# Designing a minibinder against a HigB family toxin

A phenylalanine on a β-strand, flanked by other hydrophobic side chains and several charged ones, marks this site on a type II toxin-antitoxin HigB family toxin from Gammaproteobacteria. The binder is a 93-residue helical minibinder. All structures and binding effects here come from computation, not experiment.

Target sequence: MHVISRKPFADAIKKYPNDAAAIESTYNVLNRGDFKTPQELKAVFGSLDNFKYKDKWWIIDIGGNNLRILAFIEFRHNRIFVKHIVSHKEYDLLCKKYRL

Starting binder: QRPVTYDDLSNLAWLRRLYREEGYSRAMLRRMRRAIRRNPGLIRRQLERAGGAVSLSVVFDIVDAIREREGLSRRDADALFEAFAERVEEANA

Backbone model:
């Protein structure tokens, strides 16, 4: 996919060094893969799910569920914008911001 | 939710702060500024077609059109997308 961008993954590796291998592997799979449907992406990332609060936003758990990715995905154009790579605790705080 | 405008996307102060903090070069900032300033009609037309709250799909369409017209590298186009997405998310908050 067209991954926008390498930067959030590099920042996450710096912030969560114990999860660096999982973060790097996730970037490489997304960057090298072609996923034209949610079903195709879910076949590789079994934890793929819709983000409840925003249309076309998705979540993926990585690092044995230590971290969660929040991303905007356009499957039709094979593009992903990675907004957040955070712990589950931090993710819960973000959800409070998105809940109206 | 208020409409996102060309002025929201062309605001130099937030763009400069973002890239200064992220360590991007002054040359990249200049290329991005030039691409924005050269394409006001393109940007306005895409925002008008959205008709309200601007989704990131609209931001993708804007950046793709600018990238093609200006010949931006993938790195410059991705940086432009990230900058616009942040501003759009702030405006939609």
């Amino acid at each position: 996919m067209h991954v926008i961008s390498r930067k959030p993954f590099a920042d996450a590796i710096k912030k969560y060094p114990n999860d660096a291998a999982a973060i790097e592997s996730t970037y490489n799979v997304l960057n090298r893969g072609d996923f034209k449907t949610p079903q195709e992406l879910k076949a590789v990332f079994g934890s793929l799910d819709n983000f409840k609060y925003k249309d076309k936003w998705w979540i993926i758990d990585i690092g044995g569920n230590n971290l969660r990715i929040l991303a905007f995905i356009e499957f039709r154009h094979n593009r992903i914008f990675v907004k957040h790579i955070v712990s589950h605790k931090e993710y819960d705080l973000l959800c409070k911001k998105y809940r109206l | 939710q208020r409409p996102v405008t060309y002025d929201d996307l062309s605001n130099l102060a937030w763009l400069r702060r973002l890239y200064r903090e992220e360590g991007y070069s002054r040359a990249m900032l200049r290329r991005m500024r030039r691409a924005i300033r050269r394409n006001p009609g393109l940007i306005r037309r895409q925002l008008e077609r959205a008709g309200g709250a601007v989704s990131l799909s609209v931001v993708f369409d804007i950046v793709d059109a600018i990238r093609e017209r200006e010949g931006l590298s993938r790195r410059d186009a991705d940086a432009l997308f990230e900058a616009f997405a942040e501003r759009v998310e702030e405006a939609n908050a």

That phenylalanine is target F81. From binder helix 5, L56 rests on target W57, F72 and F81, while F60 lies against target I4, F72 and R79. Binder helix 6 runs from R74 and D78, beside target H2, through its own F81 to E89, which pairs with target K54. Each round mutates the parent sequence, meaning the best design so far.

## Round 1: D78T

With D78T in helix 6, predicted affinity decreases. Threonine keeps aspartate's hydrogen bond to target H2 and its contact with target I4, so the missing negative charge may be what matters. Some contacts form elsewhere, but binder E22 loses its salt bridge to target K7.

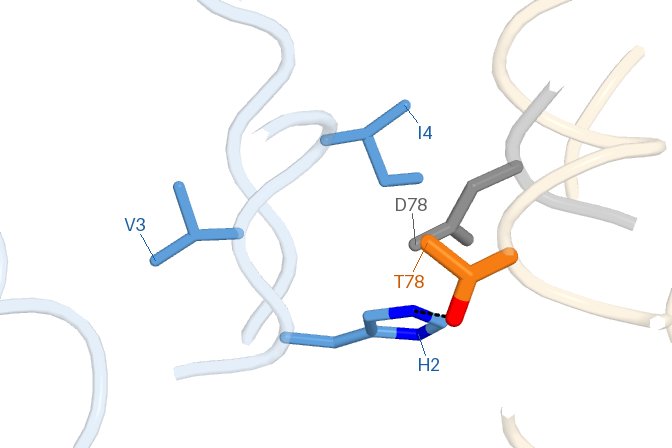
D78T, with the old side chain in gray, the new one in orange, and target H2, V3 and I4 in blue. Throughout, dashed lines are the polar contacts of just the one model drawn; the discussion ignores those that don't recur across predictions.

## Round 2: F60E

F60E in helix 5 leaves computed binding about the same. The pose shifts, and glutamate gives up target I4, keeps target F72 and forms a salt bridge with target R79, close to the like charge of target E74. Target R79 also trades binder D64 for binder D78. The new pairings may offset the lost ring, but the mutation is not kept.

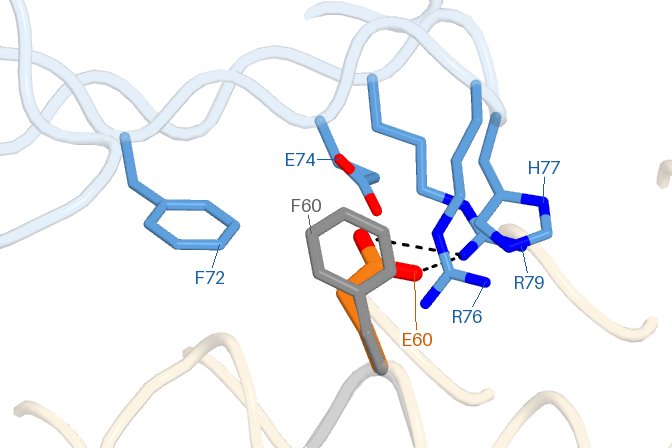
F60E near target F72, E74, R76, H77 and R79, with the old binder overlaid on the new pose.

## Round 3: F81L

The binder carrying F81L in helix 6 is predicted to bind worse. Leucine still touches target I4 and F81, though perhaps with a poorer fit than the flat ring. Elsewhere, binder F60 leaves target I4, and the salt bridge from binder E89 to target K54 breaks.

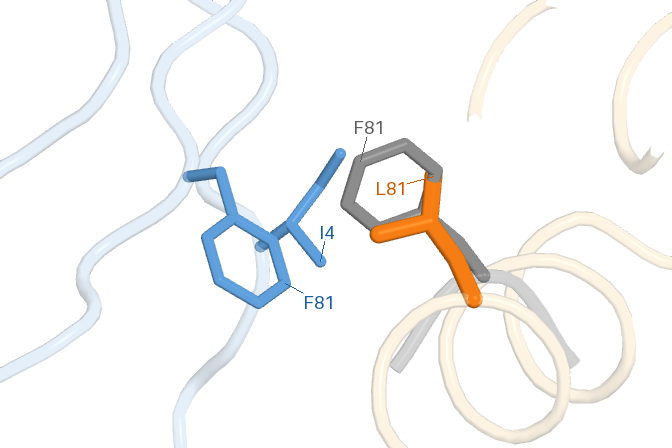
Binder F81L beside target I4 and F81.

## Round 4: E82S

E82S in helix 6 makes little difference to predicted affinity. Glutamate lies against target I4 and hydrogen-bonds to target S5, whereas the shorter serine only grazes target I4 and F81. The glutamate's contacts therefore seem dispensable, though the parent sequence stays as it is.

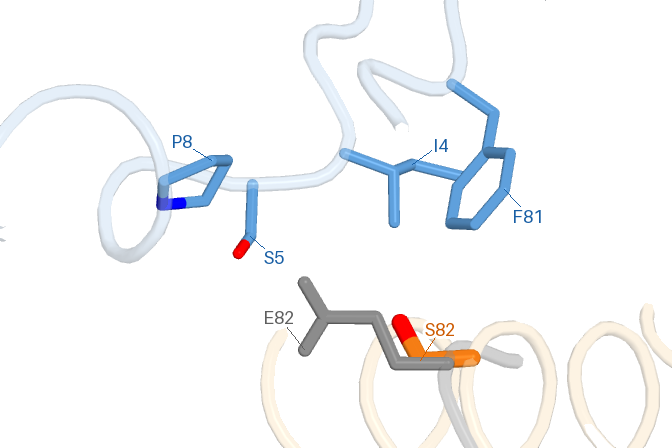
E82S beside target I4, S5, P8 and F81.

## Round 5: Y24E

The loop mutation Y24E comes out roughly level in the prediction and is not kept. Tyrosine only brushes target K7, and glutamate finds no lasting partner, so there is probably little to lose here.

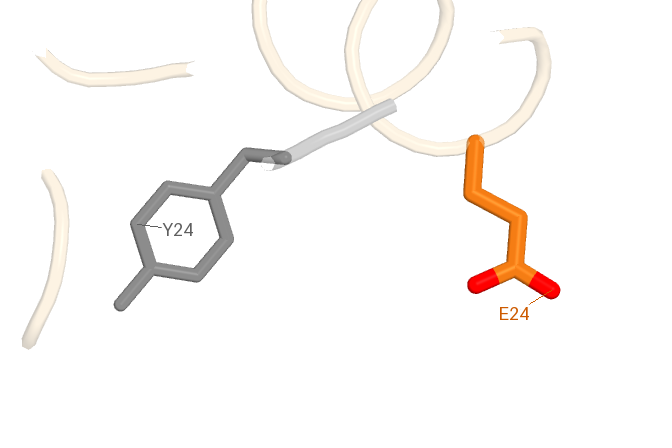
Y24E, with the old binder overlaid on the new pose and no target residue close enough to draw.

## Round 6: D78N

Computed binding goes down sharply with D78N. Asparagine retains the hydrogen bond to target H2 but loses contact with target I4. Because it is nearly aspartate's size and neutral, the result suggests that a hydrogen bond alone cannot replace the carboxylate.

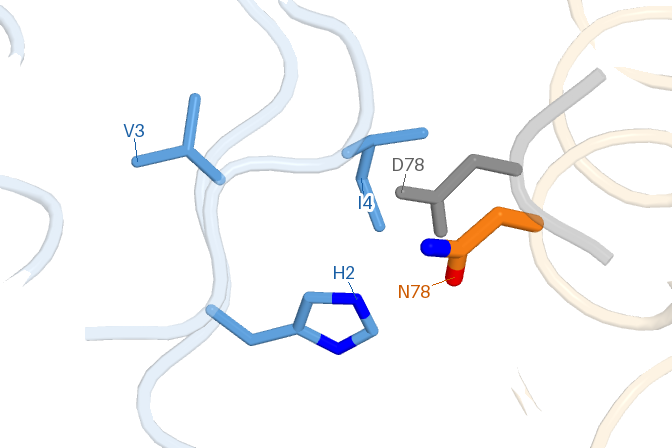
D78N beside target H2, V3 and I4.

## Round 7: F60Y

F60Y comes out far behind in the prediction. Of the ring's target partners, I4 and F72 are lost and R79 remains. Helix 6 also loosens, with binder E82, A85 and E89 losing target I4, F81 and K54, respectively. The added hydroxyl may be hard to accommodate against this hydrophobic surface.

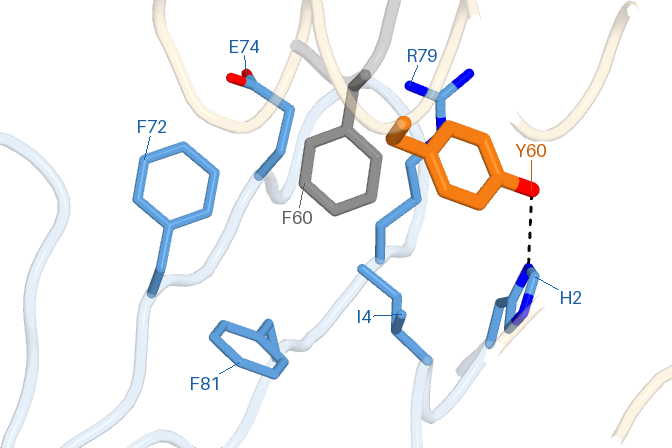
F60Y among target H2, I4, F72, E74, R79 and F81.

## Round 8: F60Q

Predicted affinity decreases with F60Q. In a shifted pose, glutamine meets target E74 and H77 instead of target I4, F72 and R79. Unlike glutamate, it cannot form a salt bridge with target R79, which may leave the loss of the ring uncompensated.

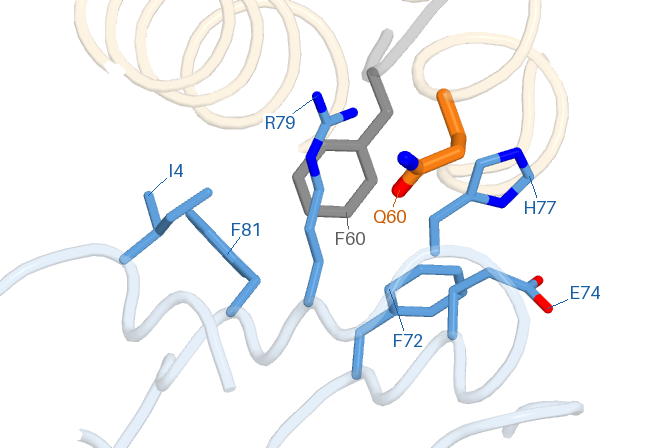
F60Q among target I4, F72, E74, H77, R79 and F81.

## Round 9: E89L

With E89L in helix 6, predicted affinity increases. The salt bridge to target K54 gives way to packing against target W57 and K83. Leucine plausibly suits the tryptophan ring and the hydrocarbon stretch of the lysine. Binder E86 also gains a salt bridge to target K83, and binder F60 now touches target E74. E89L joins the parent sequence.

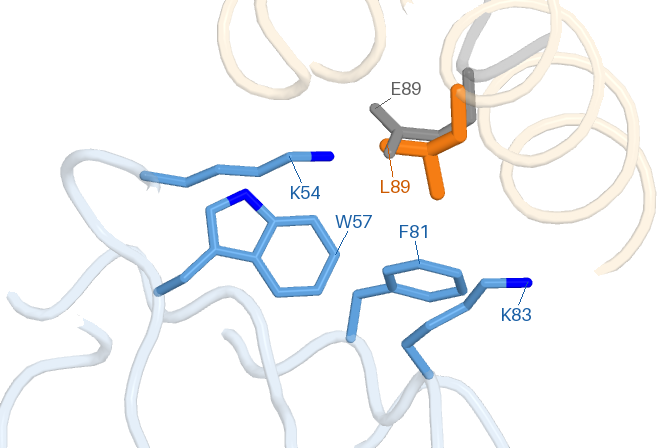
E89L beside target K54, W57, F81 and K83.

## Round 10: G52F

Computed binding holds about steady with the loop mutation G52F, which is not kept. Neither residue makes a persistent target contact, so the added ring apparently has nothing to bury against.

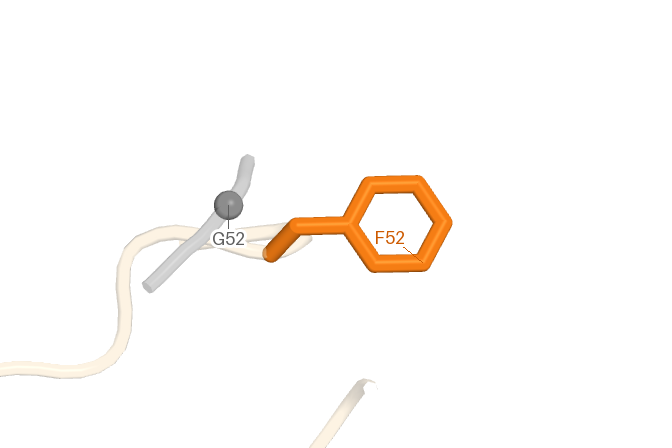
G52F, with no target residue close enough to draw.

## Round 11: F81W

The binder carrying F81W is predicted to bind much worse. Tryptophan keeps target I4 but exchanges target F81 for H2. Binder D78 and E82 both come off target I4, and binder R74 loses a hydrogen bond to target H2. The larger ring seems to crowd its neighbors.

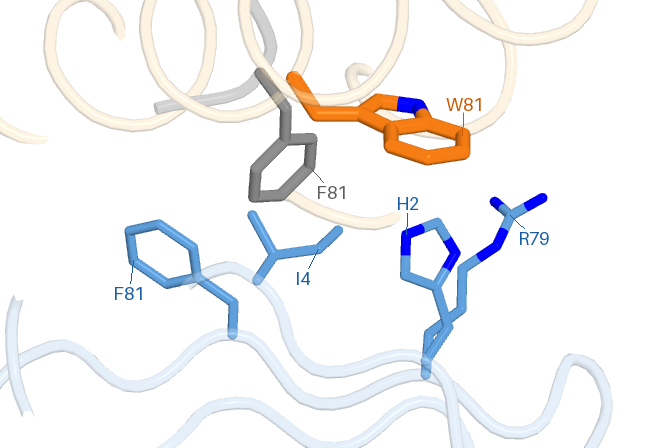
Binder F81W beside target H2, I4, R79 and F81.

## Round 12: F81I

Binder F81I leaves predicted affinity essentially unchanged. Isoleucine holds target I4 but loses target F81. Meanwhile, binder D61 gains a salt bridge to target R76 and a hydrogen bond to target H77, which may compensate. An aromatic ring thus appears not to be essential, although the parent sequence retains it.

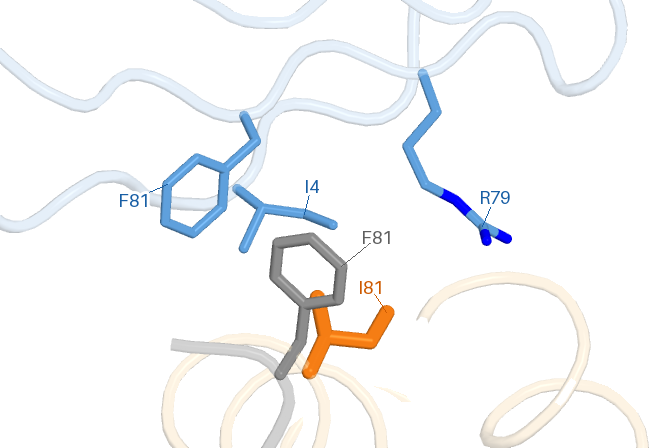
Binder F81I beside target I4, R79 and F81.

## Round 13: D78L

D78L brings a large decrease in predicted affinity. Leucine still touches target I4, but loses both the hydrogen bond and the packing that aspartate has with target H2. This fits a position that needs a polar, preferably acidic, partner for the histidine.

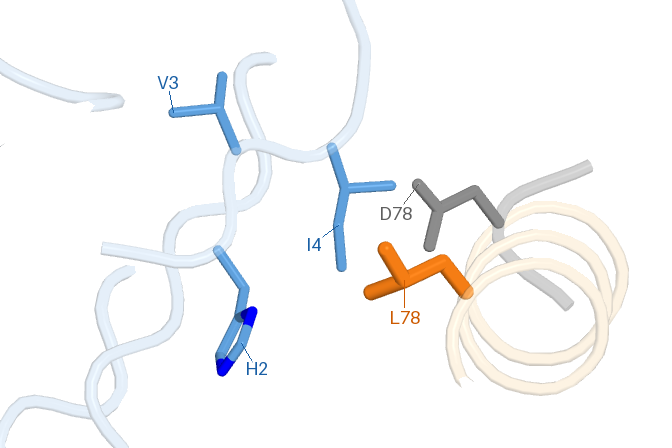
D78L beside target H2, V3 and I4.

## Round 14: M32A

M32A in helix 3 comes out ahead in the prediction and is carried forward. Neither methionine nor alanine stays in touch with the target, so the contacts do not explain the gain.

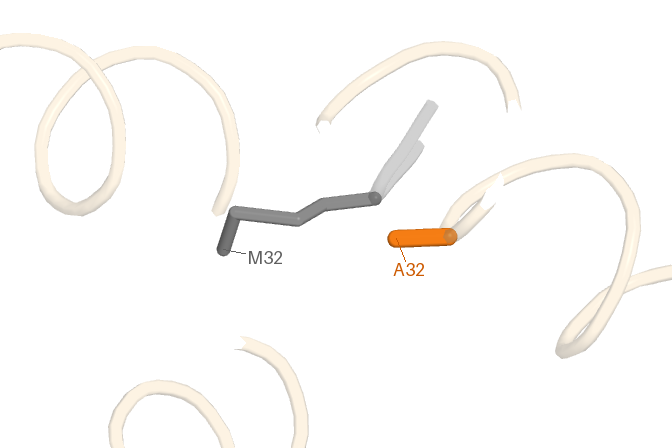
M32A, with no target residue close enough to draw.

## Round 15: S57D

Computed binding goes up with S57D in helix 5. Serine hydrogen-bonds to target K56 and E74, whereas aspartate forms a salt bridge with target K56 and lies against both that lysine and target F72. These gains apparently outweigh having binder D57, and now D61, near the negative charge of target E74. The parent sequence takes on S57D.

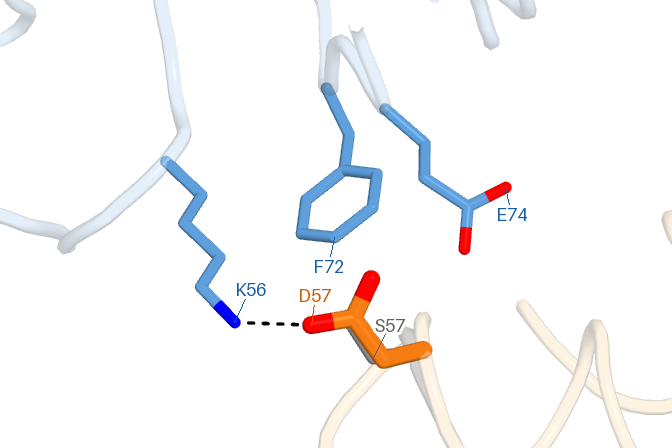
S57D beside target K56, F72 and E74.

## Round 16: F60Y

On the updated parent sequence, F60Y is predicted to bind far worse. Tyrosine keeps target F72, E74 and R79 but loses target I4, and binder D57 slips off target F72. A large drop in both backgrounds suggests that the hydroxyl itself fits poorly.

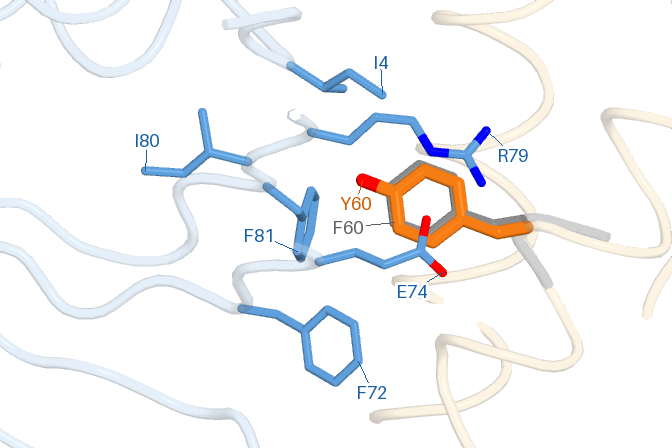
F60Y among target I4, F72, E74, R79, I80 and F81.

## Round 17: F60L

F60L comes out behind in the prediction. Leucine retains target E74 and R79 but loses target I4 and F72, and binder D57 also loses target F72. It is hydrophobic, but probably too short to span the surface that phenylalanine covers.

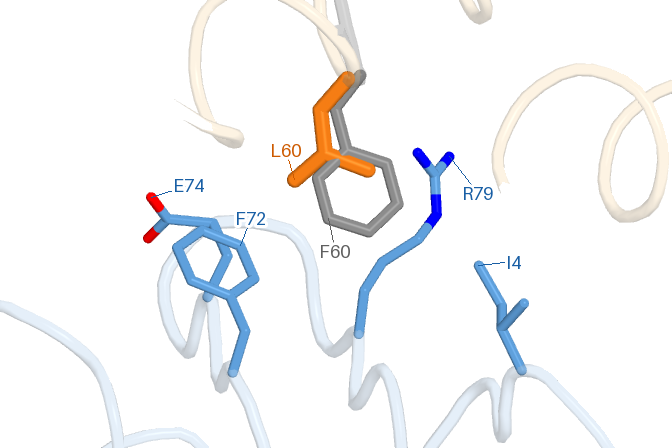
F60L beside target I4, F72, E74 and R79.

## The resulting design: M32A, S57D and E89L

The best design combines M32A, S57D and E89L. It is predicted to bind far better than the starting binder, and its interface is modelled with confidence.

Final binder: QRPVTYDDLSNLAWLRRLYREEGYSRAMLRRARRAIRRNPGLIRRQLERAGGAVSLDVVFDIVDAIREREGLSRRDADALFEAFAERVLEANA

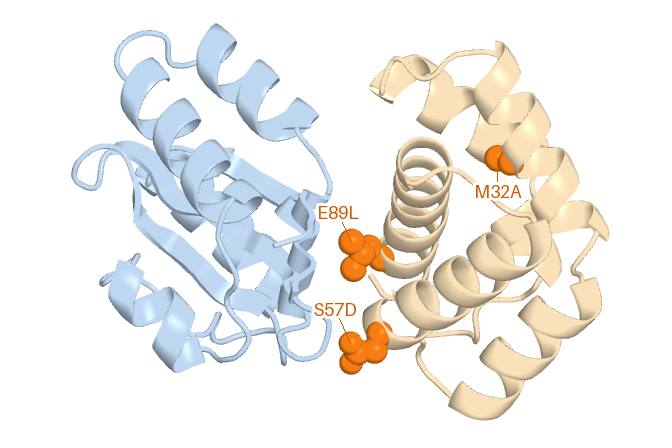
The whole final complex, with the target in pale blue, the binder in pale orange, and the M32A, S57D and E89L side chains as orange spheres.

## What this target wants from a binder

The predictions favor a hydrophobic face on binder helices 5 and 6, where L56, F60, F81, A85 and L89 cover target I4, W57, F72 and F81. Shape appears to matter as much as hydrophobicity. Nothing tried beats phenylalanine at binder positions 60 and 81, and only glutamate at 60 and isoleucine at 81 draw level, each with rearranged contacts. At binder position 89, leucine against target W57 is favored over a salt-bridging glutamate.

Around that face, the predictions favor aspartate at binder position 78 for target H2 and at binder position 57 for target K56. Binder D64 and E86 add modelled salt bridges to target R79 and K83, although they, like binder L56 and A85, are untested by mutation. Alanine is favored at binder position 32, away from the interface.

The binder changes to avoid, according to the predictions, are threonine and especially asparagine or leucine at 78; leucine, glutamine and especially tyrosine at 60; and leucine and especially tryptophan at 81.